# How a nanobody reads the helical face of an archaeal Toprim protein

## The surface under the binder

The target is a Toprim domain-containing protein from *Candidatus* Bathyarchaeota archaeon. Toprim is a fold best known from topoisomerases and primases. The binder is a nanobody. Both chains are numbered sequentially from their first residue, not by an antibody scheme.

Target sequence: MSLQERLESLMHLLELLAEESDKGLPIIVEGRRDEEALRKLGIRGSVVLSKNFGRSLVDVVDYVQRLGDEAIILVDFDRRGQEWAMNLARNLESAGVTANLQFWREFMHVAGRWVKDVEGIPSFIETLKRKVNRF

Starting nanobody: EVQLVESGGGLVQPGGSLRLSCAASGRTSNIFAVGWFRQAPGKGRELVASIGRRINITYYPDSVEGRFTISRDNAKRMVYLQMNSLRAEDTAVYYCAAKSSRSPSDYTVYWGQGTQVTVSS

Predicted starting complex, target first:
């Protein structure tokens, strides 16, 4: 996958993510800086912080469950984040909430070699833009 | 399919300004990016600005950065190009283009018919 293809895929993934967020699907990220990155990119829907101070896994699941029956998981792309994503997904499913990991897998595939988390996506996009010069 | 119609072109003096508009119609739900291109006589098409449909990502080449601004109004299905401090070398036919896809790895580009911008000294 070329740098041009990565930039195009990232832009398209973000547009699809924004569409699902506008439909009301909450996005679960780890921390406030991940949420800030999503807002900078134009994501406007509900964002849930999974590693907020004083909040347990049970608290996160209970809160998400009250929002609806599906949530998008978009946590860190490293090994620790993968373990957290699986744990969170299992607990959401047990509570009757569909755990959507598709965006997490796609972002990790396209950008995971360069960024460790959602916080890093805006700067990675700026880096790609400097290295490609086409639409 | 997607149809794009440009408007707002015309004759302007150097240092002047113009605002181009791009109206999109048809199956626009899968558009994820829109760009403005220009083509001077005897030259290839050159990207001068692009913007995401929902996301806040813009691009400008060095030749127009600081002078051109792309913007969007998604409710009206409109994309605009504000061109300031125009120069003779900005003379070209300006085209709106839209990238549309249901998949991250495959997309179609739709083109408008173009609008002429002439900057005459």
């Amino acid at each position: 996958m070329s740098l041009q293809e990565r930039l195009e895929s990232l832009m398209h993934l973000l547009e699809l993510l924004a569409e699902e967020s506008d439909k009301g699907l909450p996005i679960i990220v780890e921390g406030r800086r991940d949420e800030e990155a999503l807002r900078k990119l134009g994501i406007r829907g509900s964002v849930v912080l999974s590693k907020n101070f004083g909040r347990s896994l049970v608290d996160v699941v209970d809160y998400v469950q009250r929002l609806g029956d599906e949530a998008i998981i978009l946590v860190d792309f490293d090994r620790r984040g993968q373990e957290w994503a699986m744990n969170l997904a299992r607990n959401l499913e047990s509570a009757g909430v569909t755990a959507n990991l598709q965006f997490w897998r796609e972002f990790m595939h396209v950008a995971g070699r360069w960024v460790k988390d959602v916080e890093g996506i805006p700067s990675f996009i700026e880096t790609l833009k400097r290295k490609v010069n086409r639409f | 399919e997607v149809q794009l119609v440009e408007s707002g072109g015309g004759l302007v003096q150097p240092g002047g300004s113009l605002r181009l508009s791009c109206a999109a119609s048809g199956r626009t739900s899968n558009i994820f990016a829109v760009g403005w291109f220009r083509q001077a006589p005897g030259k290839g098409r050159e990207l001068v600005a692009s913007i995401g449909r929902r996301i806040n990502i813009t691009y400008y080449p060095d030749s127009v950065e600081g002078r051109f601004t792309i913007s969007r109004d998604n409710a009206k299905r409109m994309v605009y190009l504000q061109m300031n401090s125009l120069r003779a070398e900005d003379t070209a036919v300006y085209y709106c283009a839209a990238k549309s896809s249901r998949s991250p790895s495959d997309y179609t580009v739709y083109w408008g018919q173009g609008t002429q911008v002439t900057v005459s000294s």

The nanobody covers a helical stretch of the target running from Glu8 to Asp22, which mixes greasy residues (Met11, Leu13, Leu14, Leu16) with acids (Glu8, Glu15, Glu19, Asp22). Around it lie the target's Lys40–Ile43, part of the helix around Phe103, and the C-terminal end, where Lys129, Asn133, Arg134 and Phe135 sit. In the starting model, the binder's Arg54 in CDR2 forms a salt bridge with Asp22, its Phe32 in CDR1 lies against His12 and Glu15, and its Lys99 in CDR3 pairs with Glu8.

The structures are models, and each verdict on binding is also a calculation, resting on how a structure prediction model judged the interface; nothing here has been measured.

## CDR3 and the acidic helix

The first round tests S103G + P104L, two neighbors in CDR3. Relative to the starting design, the pair is predicted to make the interaction with the target stronger, so it becomes the working design. Pro104 touches only the target's Leu13; Leu104 reaches Leu13, Leu16, Gln102, Phe103 and Glu106. Residue 103 keeps its backbone hydrogen bond to His12 either way. The likely reason is the extra greasy contact from leucine, though the two substitutions are not separated.

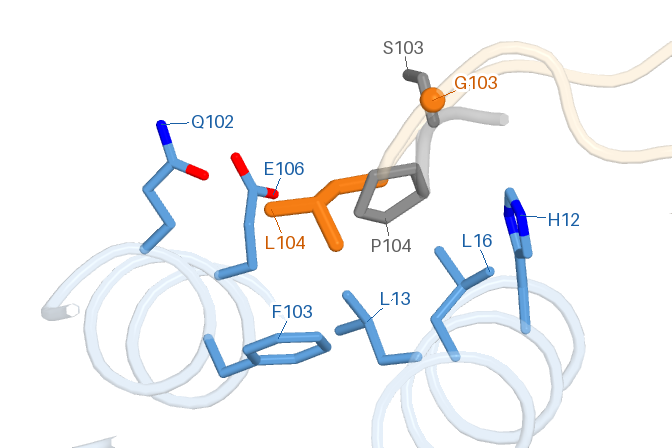
Close-up of P104L + S103G, the old binder laid onto the new pose, with the old side chains gray, the new ones orange, and the target's His12, Leu13, Leu16, Gln102, Phe103 and Glu106 blue. Here and below, any dashes link polar atoms that lie close in one sampled model; the text goes by what most predictions agree on, which may be fewer bonds.

The next round changes one residue near the end of CDR3: Y107R. So, the Y107R variant versus the working design: it is predicted to bind weaker, and the working design stays. Tyr107 hydrogen-bonds to the target's Glu8 and rests against His12. Arg107 makes a salt bridge with Glu8 and a hydrogen bond to Ser9, but the contact with His12 is gone. The new charge pair apparently does not repay the lost aromatic surface.

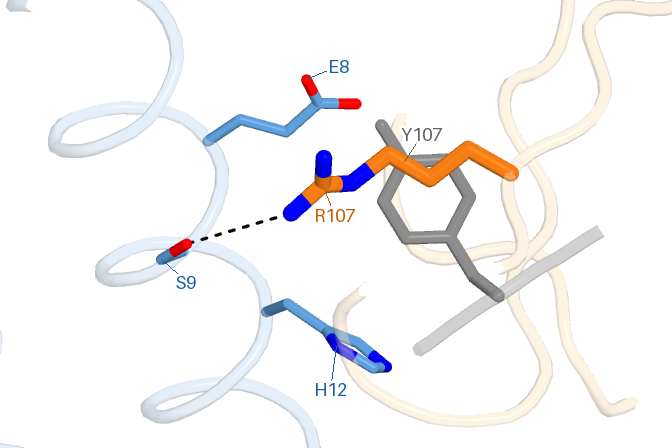
Close-up of Y107R, with the target's Glu8, Ser9 and His12.

R54N + G103S comes next, pairing a CDR2 change with a return to serine at 103. On this prediction, the double substitution would make binding far weaker, and it is dropped. In the working design, Arg54 pairs with the target's Asp22 and lies along Ala18 and Glu19. The model finds no placement for the variant that it trusts, so there are no new contacts to read. Asparagine carries no charge to answer the acids, which may be part of the problem, but the pair leaves the blame shared.

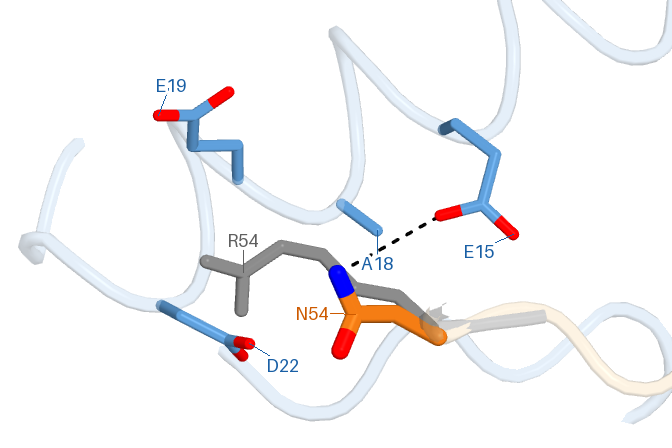
Close-up of R54N, with the target's Glu15, Ala18, Glu19 and Asp22.

The fourth round returns to CDR3 with L104Q + S105N. Binding of the target is predicted to deteriorate, and the working design is kept. Gln104 holds on to Glu106 alone, losing Leu13, Leu16, Gln102 and Phe103. Asn105 gains a hydrogen bond to the target's Ser9, where Ser105 had only marginal contact, while Gly103 loses its backbone bond to His12. A polar side chain probably suits this greasy patch poorly, although S105N could also contribute.

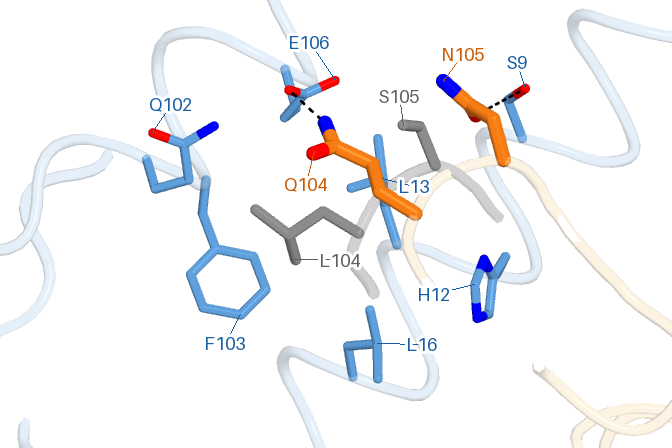
Close-up of L104Q + S105N, with the target's Ser9, His12, Leu13, Leu16, Gln102, Phe103 and Glu106.

## Around Met11, His12 and Glu15

F32H + G52N alters CDR1 and CDR2 together. Relative to the working design, this pair is predicted to make the interaction far weaker, so it goes no further. Phe32 covers the target's His12 and Glu15, while Gly52 makes only a glancing approach to Glu15. The variant has no pose the model is sure of, so its contacts cannot explain the loss. Histidine's smaller, more polar ring may replace phenylalanine badly, but asparagine at 52 is equally open to suspicion.

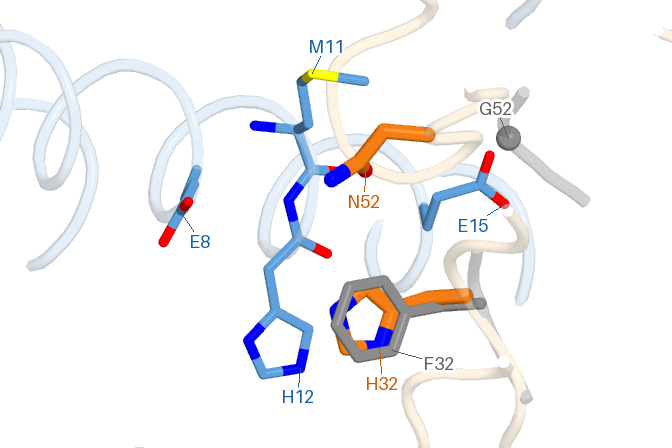
Close-up of F32H + G52N, the variant laid onto the earlier design's pose, with the target's Glu8, Met11, His12 and Glu15.

Position 32 changes again in F32D + S50L. So, this variant versus the working design: the prediction is weaker binding, and the working design stands. Asp32 still touches His12 and Glu15 and adds a hydrogen bond to His12. Leu50 reaches the target's Met11, but Ser50's hydrogen bond to Arg134 disappears, as do those from the binder's Ser101 to His12 and Tyr107 to Glu8. Placing an acid beside Glu15 is a plausible cost; S50L may add its own.

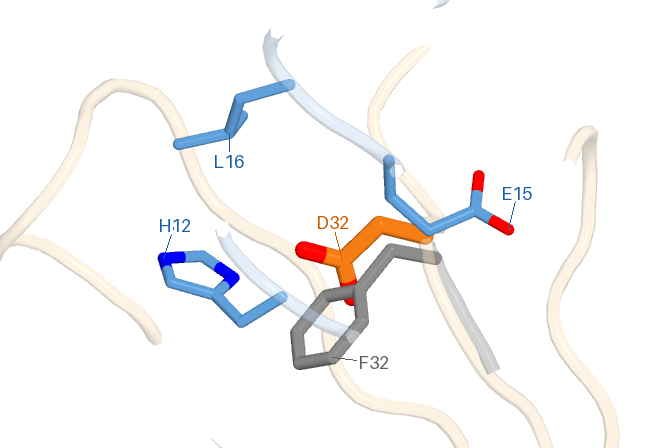
Close-up of F32D, with the target's His12, Glu15 and Leu16.

Next comes a single substitution in CDR2, G52Y. On this prediction, it would make binding much stronger, and it is carried forward. Glycine offers no side chain here, whereas Tyr52 covers the target's Met11 and Glu15. Arg54 also gains a salt bridge with Glu15, and Ala33 now touches Phe135; Ile55 gives up its contact with Leu41. The simplest reading is that a large side chain fills space that glycine leaves empty.

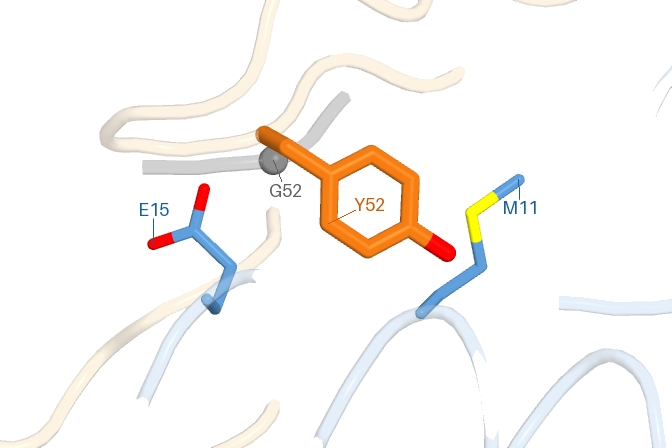
Close-up of G52Y, with the target's Met11 and Glu15.

## The C-terminal end of the target

V34N + Y59L touches the binder's flank near the target's last residues. Binding is predicted to remain comparable, so the working design is unchanged. Residue 34 only grazes Phe135 before and after. Tyr59 hydrogen-bonds to and packs against Asn133; Leu59 swaps that for contact with Lys129, while the binder's Leu47 picks up Asn133. One set of contacts seems to stand in for the other.

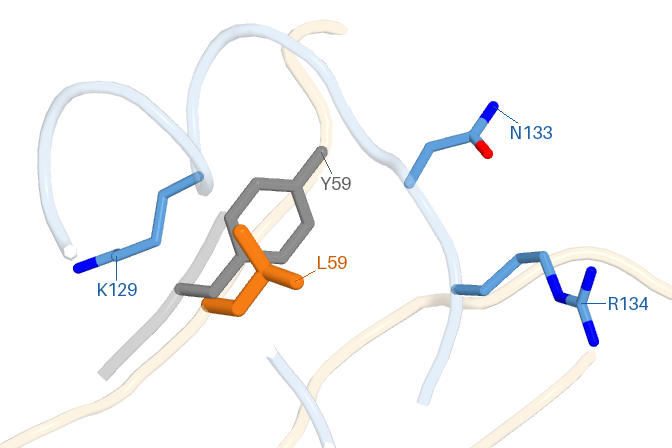
Close-up of Y59L, with the target's Lys129, Asn133 and Arg134.

V34T follows on its own. Relative to the working design, it is predicted to make the interaction neither stronger nor weaker, and it is not adopted. Thr34, like Val34, comes only marginally near the target's Phe135. With so little contact to begin with, a modest change in polarity has little to act on.

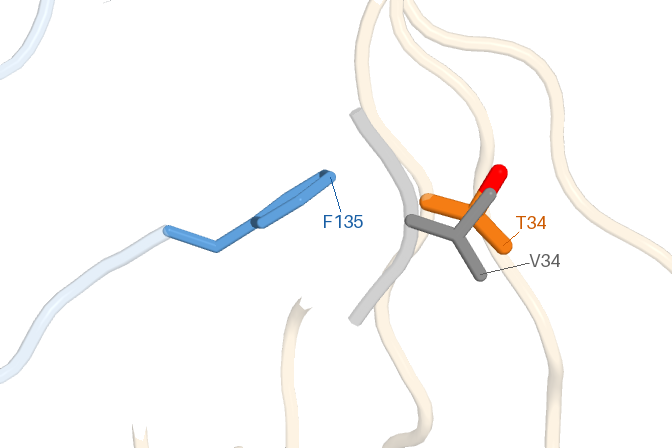
Close-up of V34T, with the target's Phe135.

## CDR1 and CDR2 along the helix

I55R + Y59L puts a second arginine beside Arg54. So, the double variant versus the working design: it is predicted to bind weaker, and it is set aside. Ile55 packs on the target's Met11, Leu14 and Glu15. Arg55 adds a salt bridge with Glu15 and hydrogen bonds to the backbone of Met11 and Leu41, yet Arg54 loses its own salt bridge with Glu15 and its contact with Ala18. The two arginines may be competing for the same acid. Y59L was neutral alongside V34N, which points toward I55R without proving it.

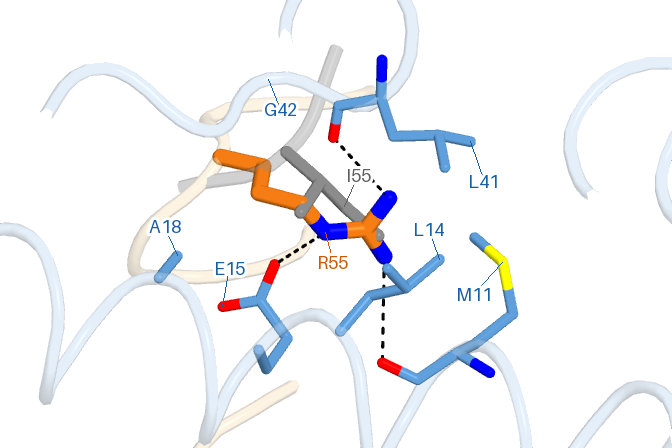
Close-up of I55R, with the target's Met11, Leu14, Glu15, Ala18, Leu41 and Gly42.

F32M + A33Y changes two adjacent CDR1 residues. On this prediction, the pair would make binding far weaker, and the working design remains. Met32 still touches His12 and Glu15, and Tyr33 still touches Phe135, so the direct contacts do not account for the drop. The losses are nearby: Arg53's backbone bond to Glu15, Ile55's packing there, and Ser101's bond to His12. Tyrosine is much bulkier than alanine and may crowd its surroundings.

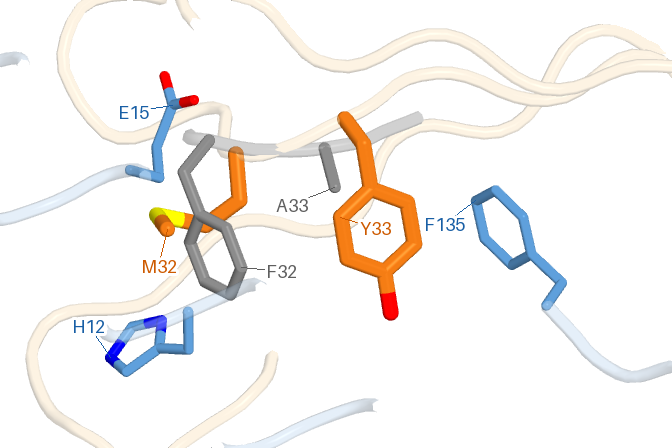
Close-up of F32M + A33Y, with the target's His12, Glu15 and Phe135.

Y52N + R53K revisits the middle of CDR2. Binding of the target is predicted to deteriorate sharply, so this pair is rejected. Asn52 trades Tyr52's packing on Met11 and Glu15 for a hydrogen bond to Glu8, and Lys53 loses the backbone bond to Glu15. The whole pose shifts, with Phe32 leaving His12 and Glu15 for Glu8. A small polar residue probably cannot replace the surface tyrosine supplies, though R53K is not excluded as a cause.

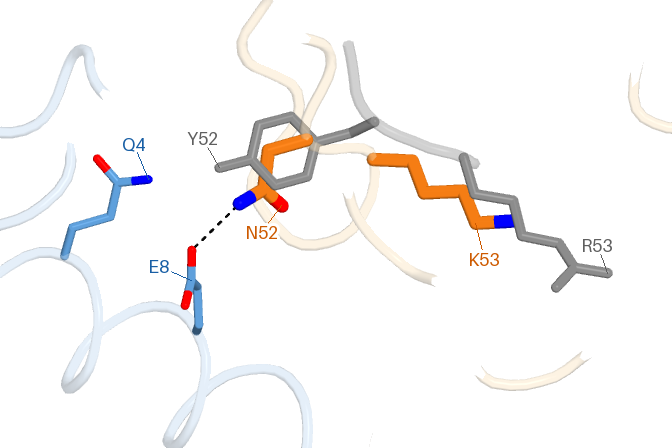
Close-up of Y52N + R53K, the old binder laid onto the new pose, with the target's Gln4 and Glu8.

R53L + N56V swaps two more CDR2 residues. Relative to the working design, the interaction is predicted to be neither stronger nor weaker, and the pair is not kept. Leu53 preserves the hydrogen bond to the target's Glu15, as the binder's backbone makes it. Val56 loses a backbone-to-backbone bond with Leu41, and Arg54 loses its salt bridge with Glu15. Why these losses cost nothing overall is not clear from the contacts.

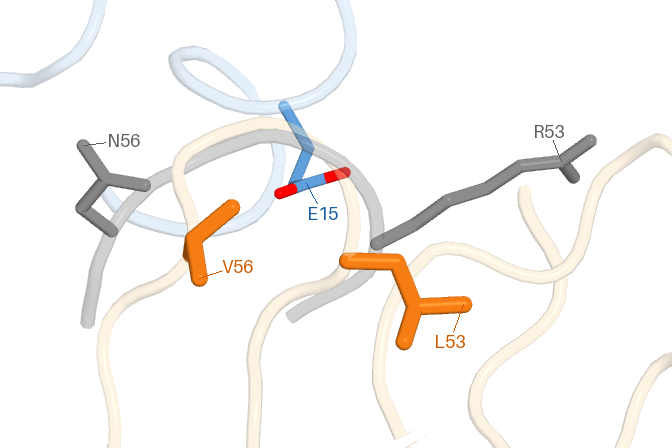
Close-up of N56V + R53L, the old binder laid onto the new pose, with the target's Glu15.

Y52M then tests position 52 alone. So, the Y52M variant versus the working design: the two are predicted to bind about the same, and Tyr52 stays. Met52 covers the same target residues, Met11 and Glu15. Size and greasy surface seem to matter more here than an aromatic ring.

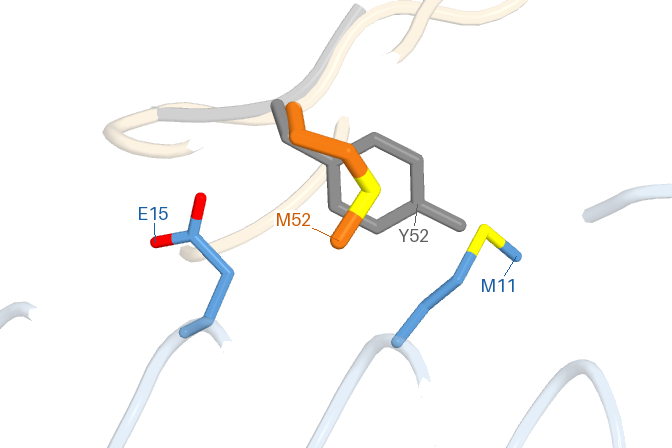
Close-up of Y52M, with the target's Met11 and Glu15.

## Lys129, Asn133 and Arg134

Y59F + V109E joins a CDR2 change to one at the end of CDR3. On this prediction, the pair would make binding stronger, and it becomes the working design. Phe59 gives up Tyr59's contacts with Asn133 and packs on Lys129. Val109 has no lasting contact, whereas Glu109 forms a salt bridge with the target's Arg134, despite sitting near the like-charged Glu8. The binder's Arg45 and Leu47 also gain backbone bonds to Asn133. The new charge pair is a likely contributor, but the substitutions are not isolated.

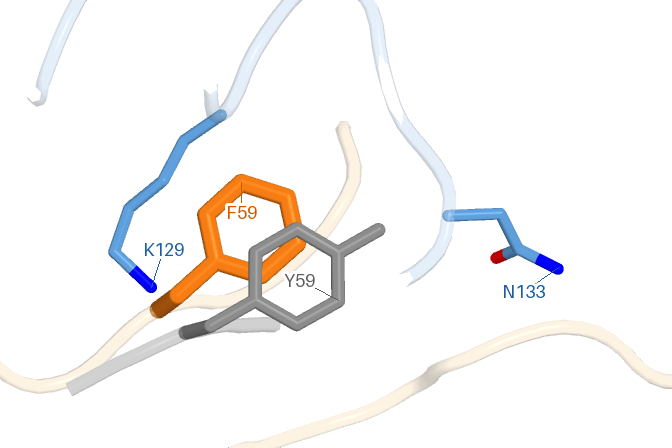
Close-up of Y59F, with the target's Lys129 and Asn133.

## The finished interface

The last working design is the best of the run. It carries G52Y, Y59F, S103G, P104L and V109E, and is predicted to bind far more strongly than the starting nanobody.

Final nanobody: EVQLVESGGGLVQPGGSLRLSCAASGRTSNIFAVGWFRQAPGKGRELVASIYRRINITFYPDSVEGRFTISRDNAKRMVYLQMNSLRAEDTAVYYCAAKSSRGLSDYTEYWGQGTQVTVSS

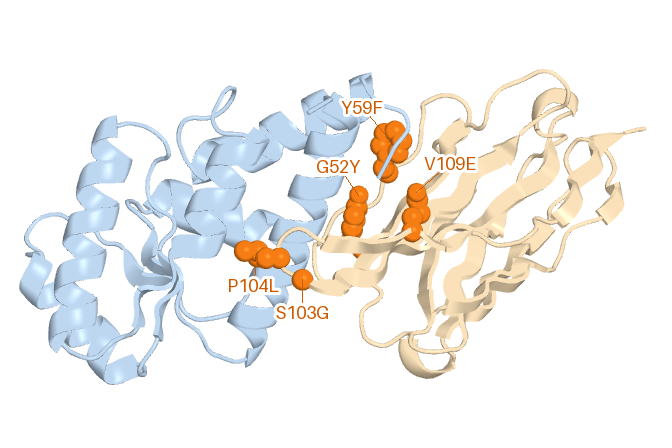
The whole final complex, with the target pale blue, the binder pale orange, and the side chains that differ from the start shown as orange spheres.

## What this target wants from a binder

The predictions favor greasy bulk against the helix and charges matched to the target's own. Position 52 gives the clearest lesson: tyrosine beats glycine, methionine does as well as tyrosine, and asparagine appears only in pairs that fail badly. At 104, leucine suits the patch formed by Leu13, Leu16 and Phe103; glutamine looks poor, though it was tried only alongside S105N.

Position 107 favors tyrosine over arginine, a result that stands on a single substitution. Phenylalanine at 32 is worth keeping, since histidine, aspartate and methionine all accompany losses, each with a partner that may share the blame. The same caution applies to keeping Arg54 opposite the acids, Ile55 over Met11 and Leu14, and a small alanine at 33.

Near the C-terminal end, Phe59 and Glu109 are favored as a pair, with glutamate well placed to meet Arg134. Position 34 is tolerant, and leucine at 53 with valine at 56 is accepted too. Things to avoid are small polar residues where the helix wants cover, an acid beside Glu15, and a new salt bridge bought at the price of good packing or of an existing one.